# Nanobody replacements against ribosomal protein bS6

The target is small ribosomal subunit protein bS6 from Campylobacterota.

Target sequence: MRKYETMFIVKSTIQPEDIEKQINQVKENITSNGGTIEATDDMGSRQLAYEINKEKRGYYYVIYFEAPTSSILELERLNNINENILRTIFIKYESNKEIGHWQTMADATKKKKTQKEESTTDETTTDKTAVENSNDTTAKPTTDEPVDKSAQEPKSE

Starting nanobody (numbered sequentially, not by an antibody scheme): QVQLQESGGGLVQAGGSLRLSCAASGSTPHILVEGWYRQAPGKQRELVAAIDVFDGPRYANSVKGRFTISRDNAANTVYLQMNSLKPEDTAVYYCNVLQLRSGAPDVNYWGQGTQVTVSS

The predicted pose of the binder on its target:
Amino acid sequence: MRKYETMFIVKSTIQPEDIEKQINQVKENITSNGGTIEATDDMGSRQLAYEINKEKRGYYYVIYFEAPTSSILELERLNNINENILRTIFIKYESNKEIGHWQTMADATKKKKTQKEESTTDETTTDKTAVENSNDTTAKPTTDEPVDKSAQEPKSE
Amino acid sequence: QVQLQESGGGLVQAGGSLRLSCAASGSTPHILVEGWYRQAPGKQRELVAAIDVFDGPRYANSVKGRFTISRDNAANTVYLQMNSLKPEDTAVYYCNVLQLRSGAPDVNYWGQGTQVTVSS
Repeated sequence: MRKYETMFIVKSTIQPEDIEKQINQVKENITSNGGTIEATDDMGSRQLAYEINKEKRGYYYVIYFEAPTSSILELERLNNINENILRTIFIKYESNKEIGHWQTMADATKKKKTQKEESTTDETTTDKTAVENSNDTTAKPTTDEPVDKSAQEPKSE
Repeated sequence: QVQLQESGGGLVQAGGSLRLSCAASGSTPHILVEGWYRQAPGKQRELVAAIDVFDGPRYANSVKGRFTISRDNAANTVYLQMNSLKPEDTAVYYCNVLQLRSGAPDVNYWGQGTQVTVSS
């Protein structure tokens, strides 16, 4: 058993229900091939870095999981033959330092979900939505987040 | 928040080599693209090389065969090995990272730049 991260892009022009079915199929493929899912991050529809098959947007999803190394080739094959999955990558974490990074990212992802669930007591209806409380921005108030560097690129306007 | 520390620039004679490093620190999950841009005096900033997490390394035509981009995941560092340098490679080189953020817009981070000067 090794620690893995997968990020994959689902074709975003299909119906939302069908996007969810594709995501669930990837999860089921992991578990049916001996894997255990640690955390998931629904990144949503976003601009692709470059066009794929005339698609300019894709639905990004991340899964942190443990699985037998021997299962990864089959998981790759299953995603590659699925015409609704535009791209996929599997990242293996092996060294103690790498495993530490993996665990930190997985834990942070779980923490974000917990914070979203807590904010449901907030007047916002159902919400897997990000908390907009100072938690995100206070994840470091000293950060330059107000700087909108997130939106600024010297060249890429 | 990602913080980028560039190093490795300097003065070198034509035909020489340099290796640039860009160490990323802070919260770095879901980096999609890491790369190097350069800007010569009086010119626009241009892509030199990038690693896309899905498709791997890509290079500008002007540097193919001479430059190599690579990544050390444990050190969270991207390298640009620059061989057979030419005076036309003289520029400020900038590290760039595109990060996907859950529940927020994607973010491009830029280093402050490192000068590379190639003398003839």

All structures and binding outcomes here are computed predictions, and none is measured in an assay.

## Trial 1: H30R, F54I

The starting design is the reference. Its H30 (CDR1) rests against target M7, M43 and V62 and hydrogen-bonds to Y64. Its F54 (CDR2) contacts target M7, I9, Y60 and R87 through I89.

The predicted binding outcome, against the reference, is a large loss. The variant has no reliable pose. Both replacements remove rings from largely nonpolar surroundings, so either could be responsible.

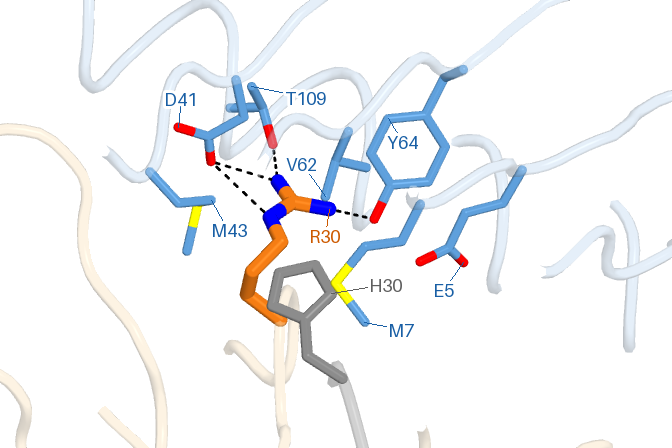
H30R near target M7, M43, V62 and Y64, with the old side chain gray, the new one orange and target residues blue. Only one of the repeated predictions is pictured each time, with dashes for its possible hydrogen bonds; the text counts only contacts that most of the models share.

## Trial 2: L100F, S102R

In CDR3, L100 lies against target M7, M43, R46 and Y60, while S102 hydrogen-bonds to target D41 and touches K112.

Should these replacements be adopted, the target is expected to be held far more weakly. No dependable pose emerges. Both side chains grow, and either might crowd the interface.

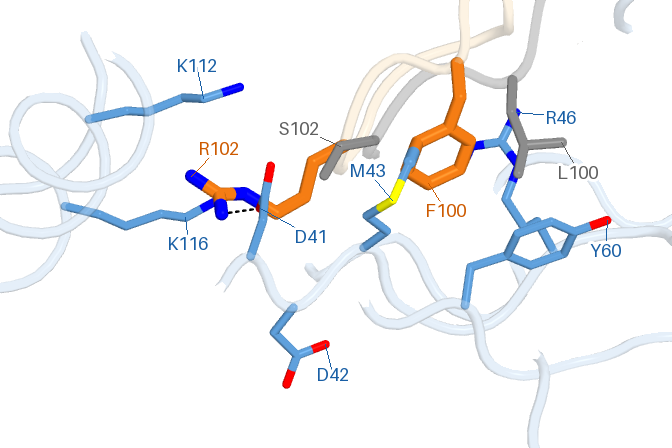
S102R and L100F near target D41, M43, R46 and Y60.

## Trial 3: P29T, H30R, L32Y, D106L

In CDR1, P29 grazes target M105, H30 sits by M43 and Y64, and L32 contacts M7 and Y60. In CDR3, D106 forms a salt bridge with target R46.

In silico, this set should lower affinity sharply. Its placement is uncertain. Leucine cannot keep the salt bridge, but the CDR1 replacements may also contribute.

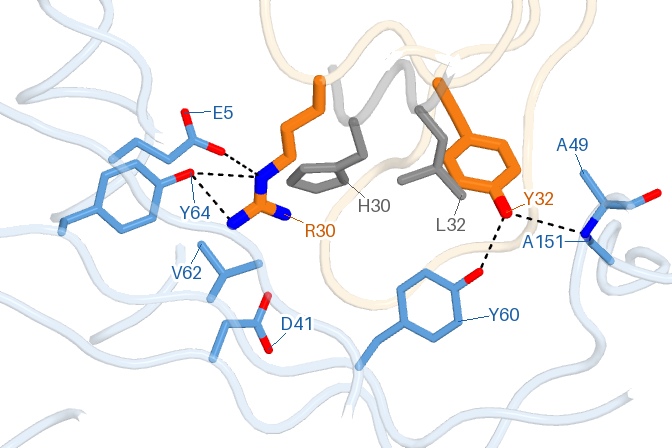
H30R and L32Y near target D41, Y60, V62 and Y64.

## Trial 4: P29L, V53W, F54W, A104D

P29 brushes target M105, V53 contacts I89, and F54 covers the patch around I9. The backbone of A104 (CDR3) hydrogen-bonds to target R46.

Of the reference and this variant, the better predicted binder is the reference, by far. The variant finds no convincing pose. Adjacent tryptophans may be too bulky for the target's strand surface, though nothing isolates them.

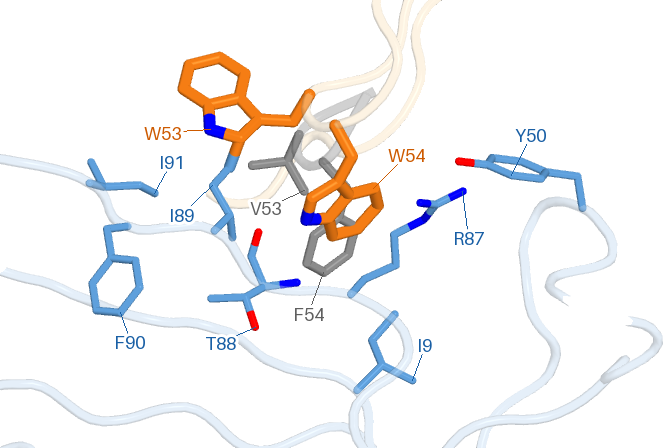
F54W and V53W near target I9, R87 and I89.

## Trial 5: T28I, P29S, Q99R, S102R

T28 (CDR1) and Q99 (CDR3) make no stable target contact. P29 grazes target M105, and S102 hydrogen-bonds to D41.

The computed binding outcome is a gain, and this variant becomes the reference. It binds in a different pose. R102 forms a salt bridge with target D41 and leans on M43, while S29 contacts target M105 and I28 brushes it. The new charge pair plausibly helps, despite possible repulsion between R99 and target K112 and between R102 and target K116. No single replacement can take the credit, but R102 is evidently tolerated here, which casts suspicion on L100F in trial 2.

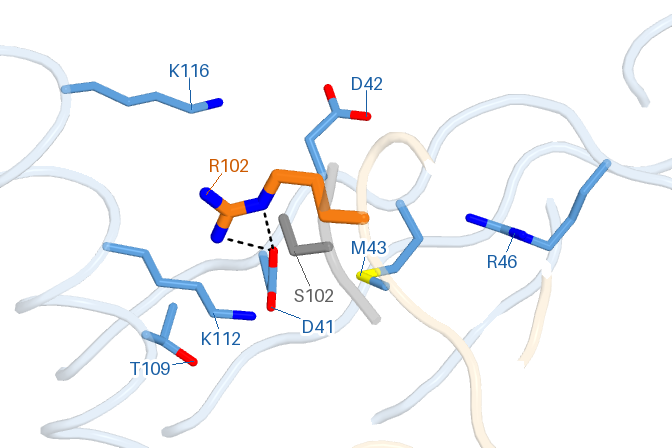
S102R near target D41, M43 and K116, with the old binder laid onto the new pose.

## Trial 6: L98K, A104G

Both sit in CDR3. L98 has no lasting target contact, and A104 hydrogen-bonds to target R46 through its backbone.

With these adopted, the target is predicted to be held more tightly, so the variant becomes the reference. K98 still makes no stable contact, and G104 keeps the bond to R46. The pose shifts, and binder F54 gains a backbone hydrogen bond to target R87. Glycine's flexibility may help the loop settle, but the local contacts do not explain the gain.

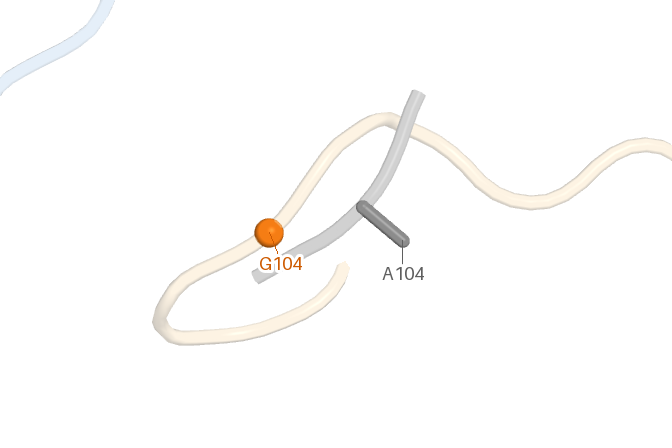
A104G, with no target residue near enough to be drawn.

## Trial 7: F54W, D106I

F54 contacts target M7, I9 and R87 through I89, with its backbone bonded to R87. D106 pairs with target R46.

In silico, these replacements should greatly reduce affinity. W54 covers the same residues but loses the backbone bond, and I106 makes no stable contact. In the shifted pose, binder L100 also leaves target M7. The lost polar bonds probably matter, since the larger ring reaches nothing new to compensate.

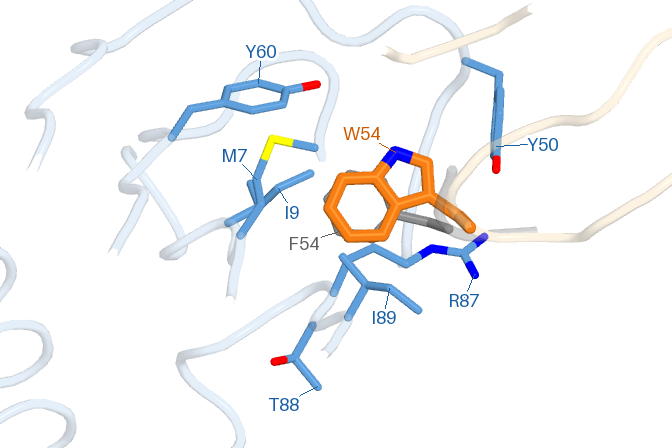
F54W near target M7, I9, R87 and I89.

## Trial 8: I28V, L100A

I28 only skims target M105, whereas L100 nestles among target M7, M43, R46 and Y60.

Of the two designs, the reference is the better predicted binder. V28 still skims M105, but A100 only grazes M43 and R46. The pose moves, and binder F54 loses its backbone bond to target R87. Alanine is probably too short to fill the space leucine occupies.

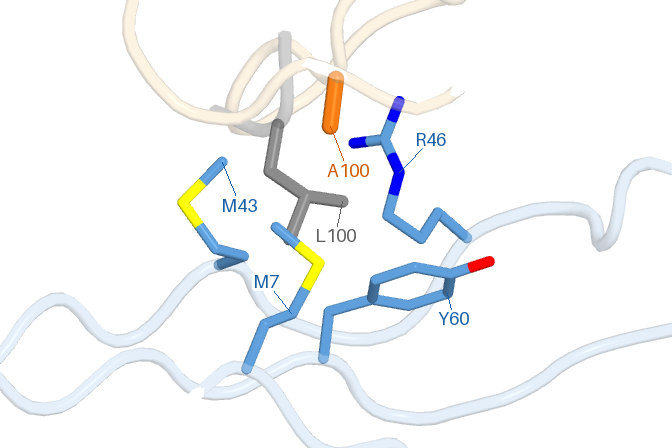
L100A near target M7, M43, R46 and Y60.

## Trial 9: R58T, P105N

Neither R58 (CDR2) nor P105 (CDR3) has a persistent target contact in the reference.

The predicted binding outcome is about a wash, and the reference stays. The new residues make no stable contact either. As the pose shifts, binder H30 gains a hydrogen bond to target Y64, while binder R101 and G104 lose their backbone bonds to target R46. These changes may roughly offset each other.

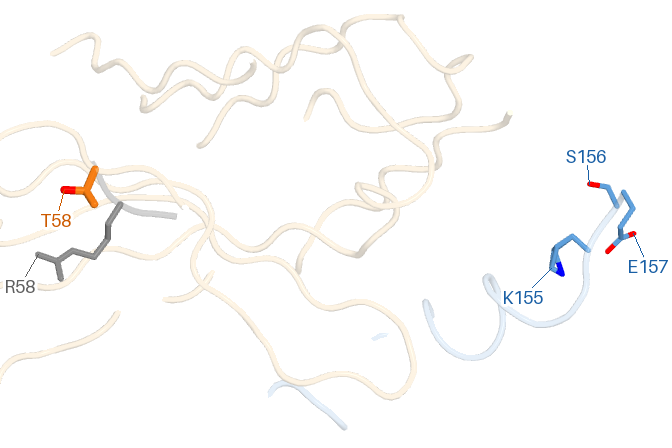
R58T near target K155, S156 and E157.

## Trial 10: I31L, L100F

I31 (CDR1) lightly touches target M7, and L100 fills the space among M7, M43, R46 and Y60.

Should this pair be adopted, the modelled hold on the target is far weaker. No reliable pose results. L100F has now accompanied a large loss with different partners, suggesting that a rigid ring fits this space poorly.

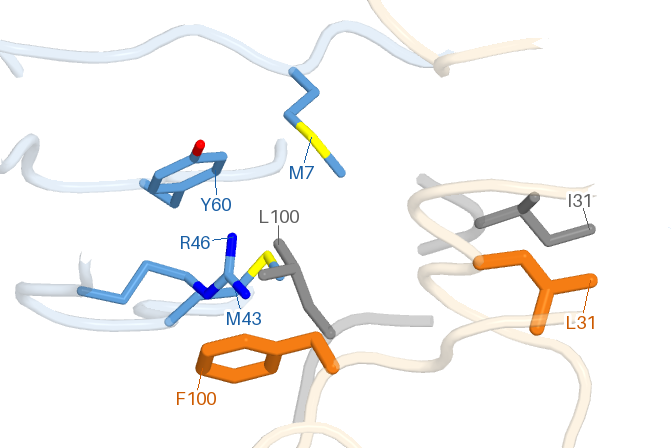
L100F and I31L near target M7, M43, R46 and Y60.

## Trial 11: F54I, Y109R

F54 lies across target M7, I9 and R87 through I89. Y109 (CDR3) has no stable target contact.

In silico, the pair should lower affinity steeply. The variant cannot be placed with confidence. F54I is the likelier cause, since branched isoleucine lacks the ring's broad face, though Y109R could disturb the loop.

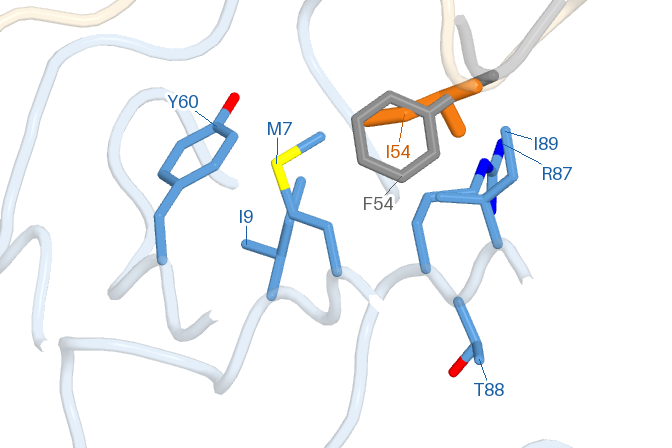
F54I near target M7, I9, R87 and I89.

## Trial 12: S27I, S29G

In CDR1, S27 hydrogen-bonds to target H101, and both serines rest on target M105, in the same helix.

Between reference and variant, the predicted advantage lies heavily with the reference. I27 makes no stable contact, and G29 only grazes M105. The pose shifts, binder framework residues A74 and N76 lose their hydrogen bonds to target H101, and binder F54 loses its bond to target R87. The small hydroxyl-bearing side chains seem to help seat the nanobody against this helix.

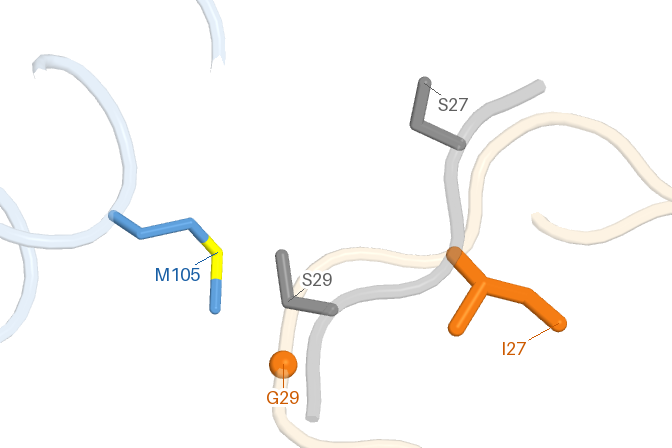
S27I and S29G near target M105, with the old binder laid onto the new pose.

## Trial 13: S29N, Y59E, R102N, G104I

S29 contacts target M105, and Y59 (CDR2) has no stable contact. R102 forms salt bridges with target D41 and E117 and hydrogen-bonds to the D42 backbone. G104's backbone bonds to target R46.

The computed binding outcome is a large loss, with no trustworthy pose. Neutral asparagine cannot keep the salt bridges, and isoleucine may restrict the loop at 104, but their effects cannot be separated.

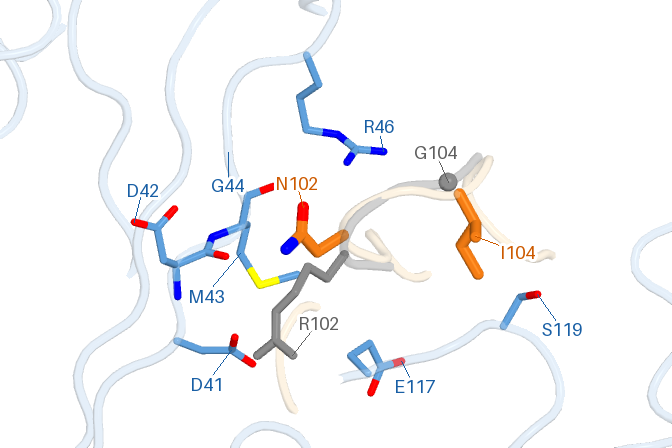
R102N and G104I near target D41, R46 and E117, with the variant laid onto the reference pose.

## Trial 14: L32A, F54P, L100R, P105E

L32, F54 and L100 all contact target M7, with F54 also reaching I9 and L100 reaching R46. P105 has no lasting contact.

If these are adopted, the target is expected to be held much more weakly. The pose is unresolved. The set strips nonpolar packing from around target M7 and may put a like charge beside target R46, both plausible penalties.

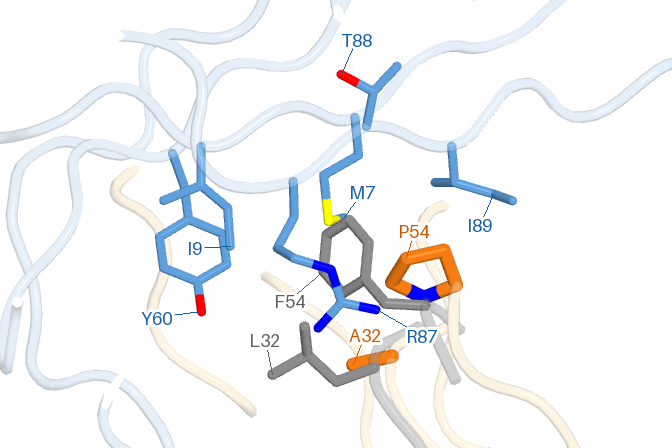
F54P and L32A near target M7, I9 and I89, with the variant laid onto the reference pose.

## Trial 15: F54I, R102N

F54 covers the patch around target I9 and I89, while R102 pairs with target D41 and E117.

In silico, affinity should fall sharply. No credible pose appears. Giving up either the aromatic face or the positive charge could account for this.

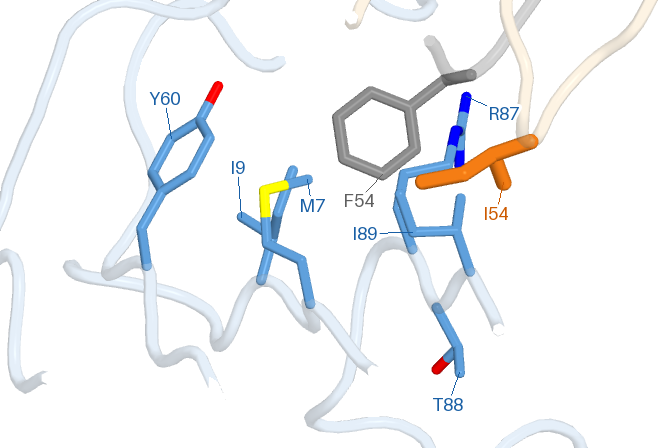
F54I near target M7, I9, R87 and I89.

## Trial 16: F54Y, D55H

F54 rests against target R87 and its nonpolar neighbours. Next to it in CDR2, D55 forms a salt bridge with target R87 and hydrogen-bonds to Y50.

Of the two designs, the reference is predicted to bind far better. The variant lacks a dependable pose. Histidine removes the negative charge that suits R87, and tyrosine's hydroxyl may be awkward to bury, so keeping a ring is not enough here.

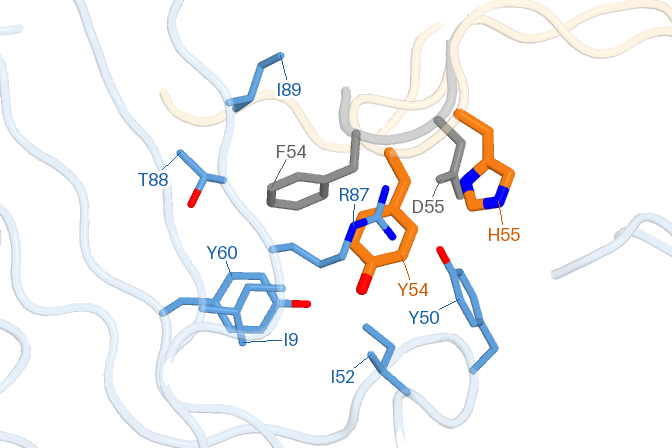
F54Y and D55H near target I9, Y50 and R87, with the variant laid onto the reference pose.

## Trial 17: H30M, I31R, R58D, V107H

H30 hydrogen-bonds to target D41 and contacts M43, V62 and Y64. I31 grazes target M7, V107 (CDR3) grazes target D127, and R58 has no stable contact.

The predicted binding outcome is a heavy loss. M30 keeps only target M43, R31 brushes target M7, Y93 and M105, and D58 and H107 hold no contact. In the shifted pose, binder L32 meets target L48, binder V33 meets target Y50, and binder D52 pairs with target K56. These additions apparently cannot offset the losses, which include histidine's combination of packing and hydrogen bonding.

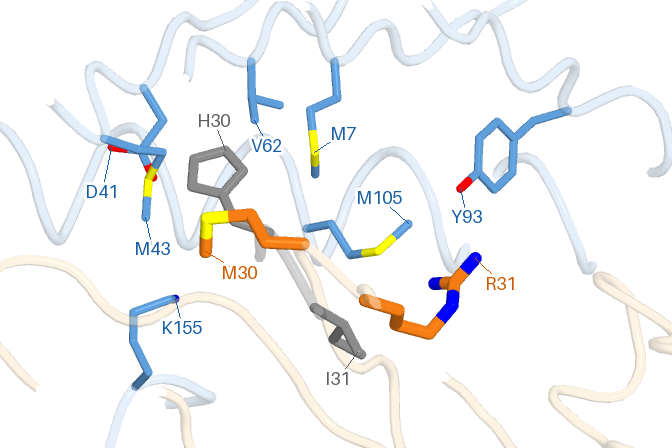
H30M and I31R near target M7, D41, M43 and V62.

## Trial 18: V53L, F54I

V53 lightly touches target I89 and I91, beside F54 on the patch around I9.

Should these be adopted, the target is predicted to be held far more weakly. No reliable pose is found. Every variant carrying F54I behaves this way, suggesting that nonpolar character alone cannot substitute for phenylalanine's shape.

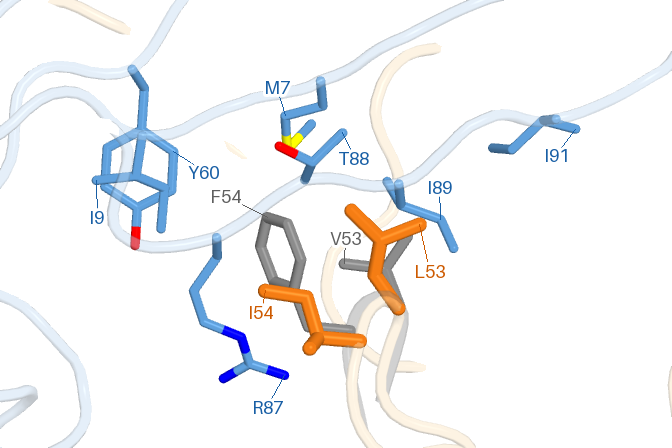
F54I and V53L near target I9, I89 and I91, with the variant laid onto the reference pose.

## What the target wants from a binder

The best design is the trial 6 variant, carrying T28I, P29S, L98K, Q99R, S102R and A104G. It is predicted to bind far better than the start, with a confidently modelled interface.

Final sequence: QVQLQESGGGLVQAGGSLRLSCAASGSISHILVEGWYRQAPGKQRELVAAIDVFDGPRYANSVKGRFTISRDNAANTVYLQMNSLKPEDTAVYYCNVKRLRRGGPDVNYWGQGTQVTVSS

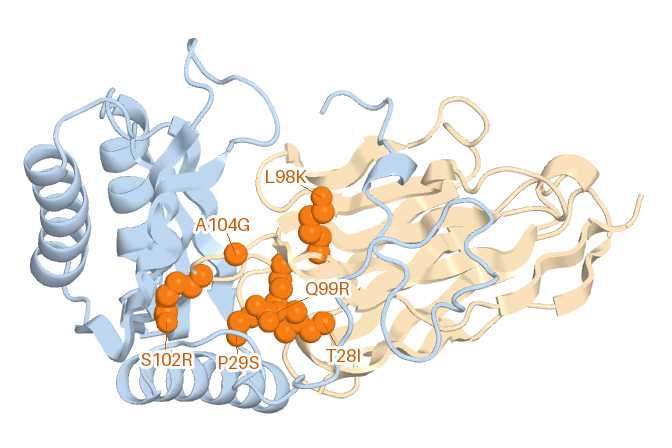
The final complex, with the target pale blue, the binder pale orange and side chains that differ from the start as orange spheres.

The predictions favor closely fitted nonpolar side chains on the target's strands around M7: binder F54, L100 and L32. Binder H30 adds a ring that can also hydrogen-bond to target D41.

Around this core they favor complementary charges, with binder D55 facing target R87, D106 facing target R46, and R102 facing target D41 and E117. The backbones of binder R101 and G104 also bond to target R46. At the target's H101 and M105 helix, they favor small polar residues at binder 27 and 29, supported by framework A74 and N76.

The predictions weigh against replacing F54, changing the size of L100 or H30, removing those charge pairs, or losing the serines at 27 and 29. Binder positions 58 and 105 appear more tolerant. Because replacements always come in groups, each single-position preference remains an inference.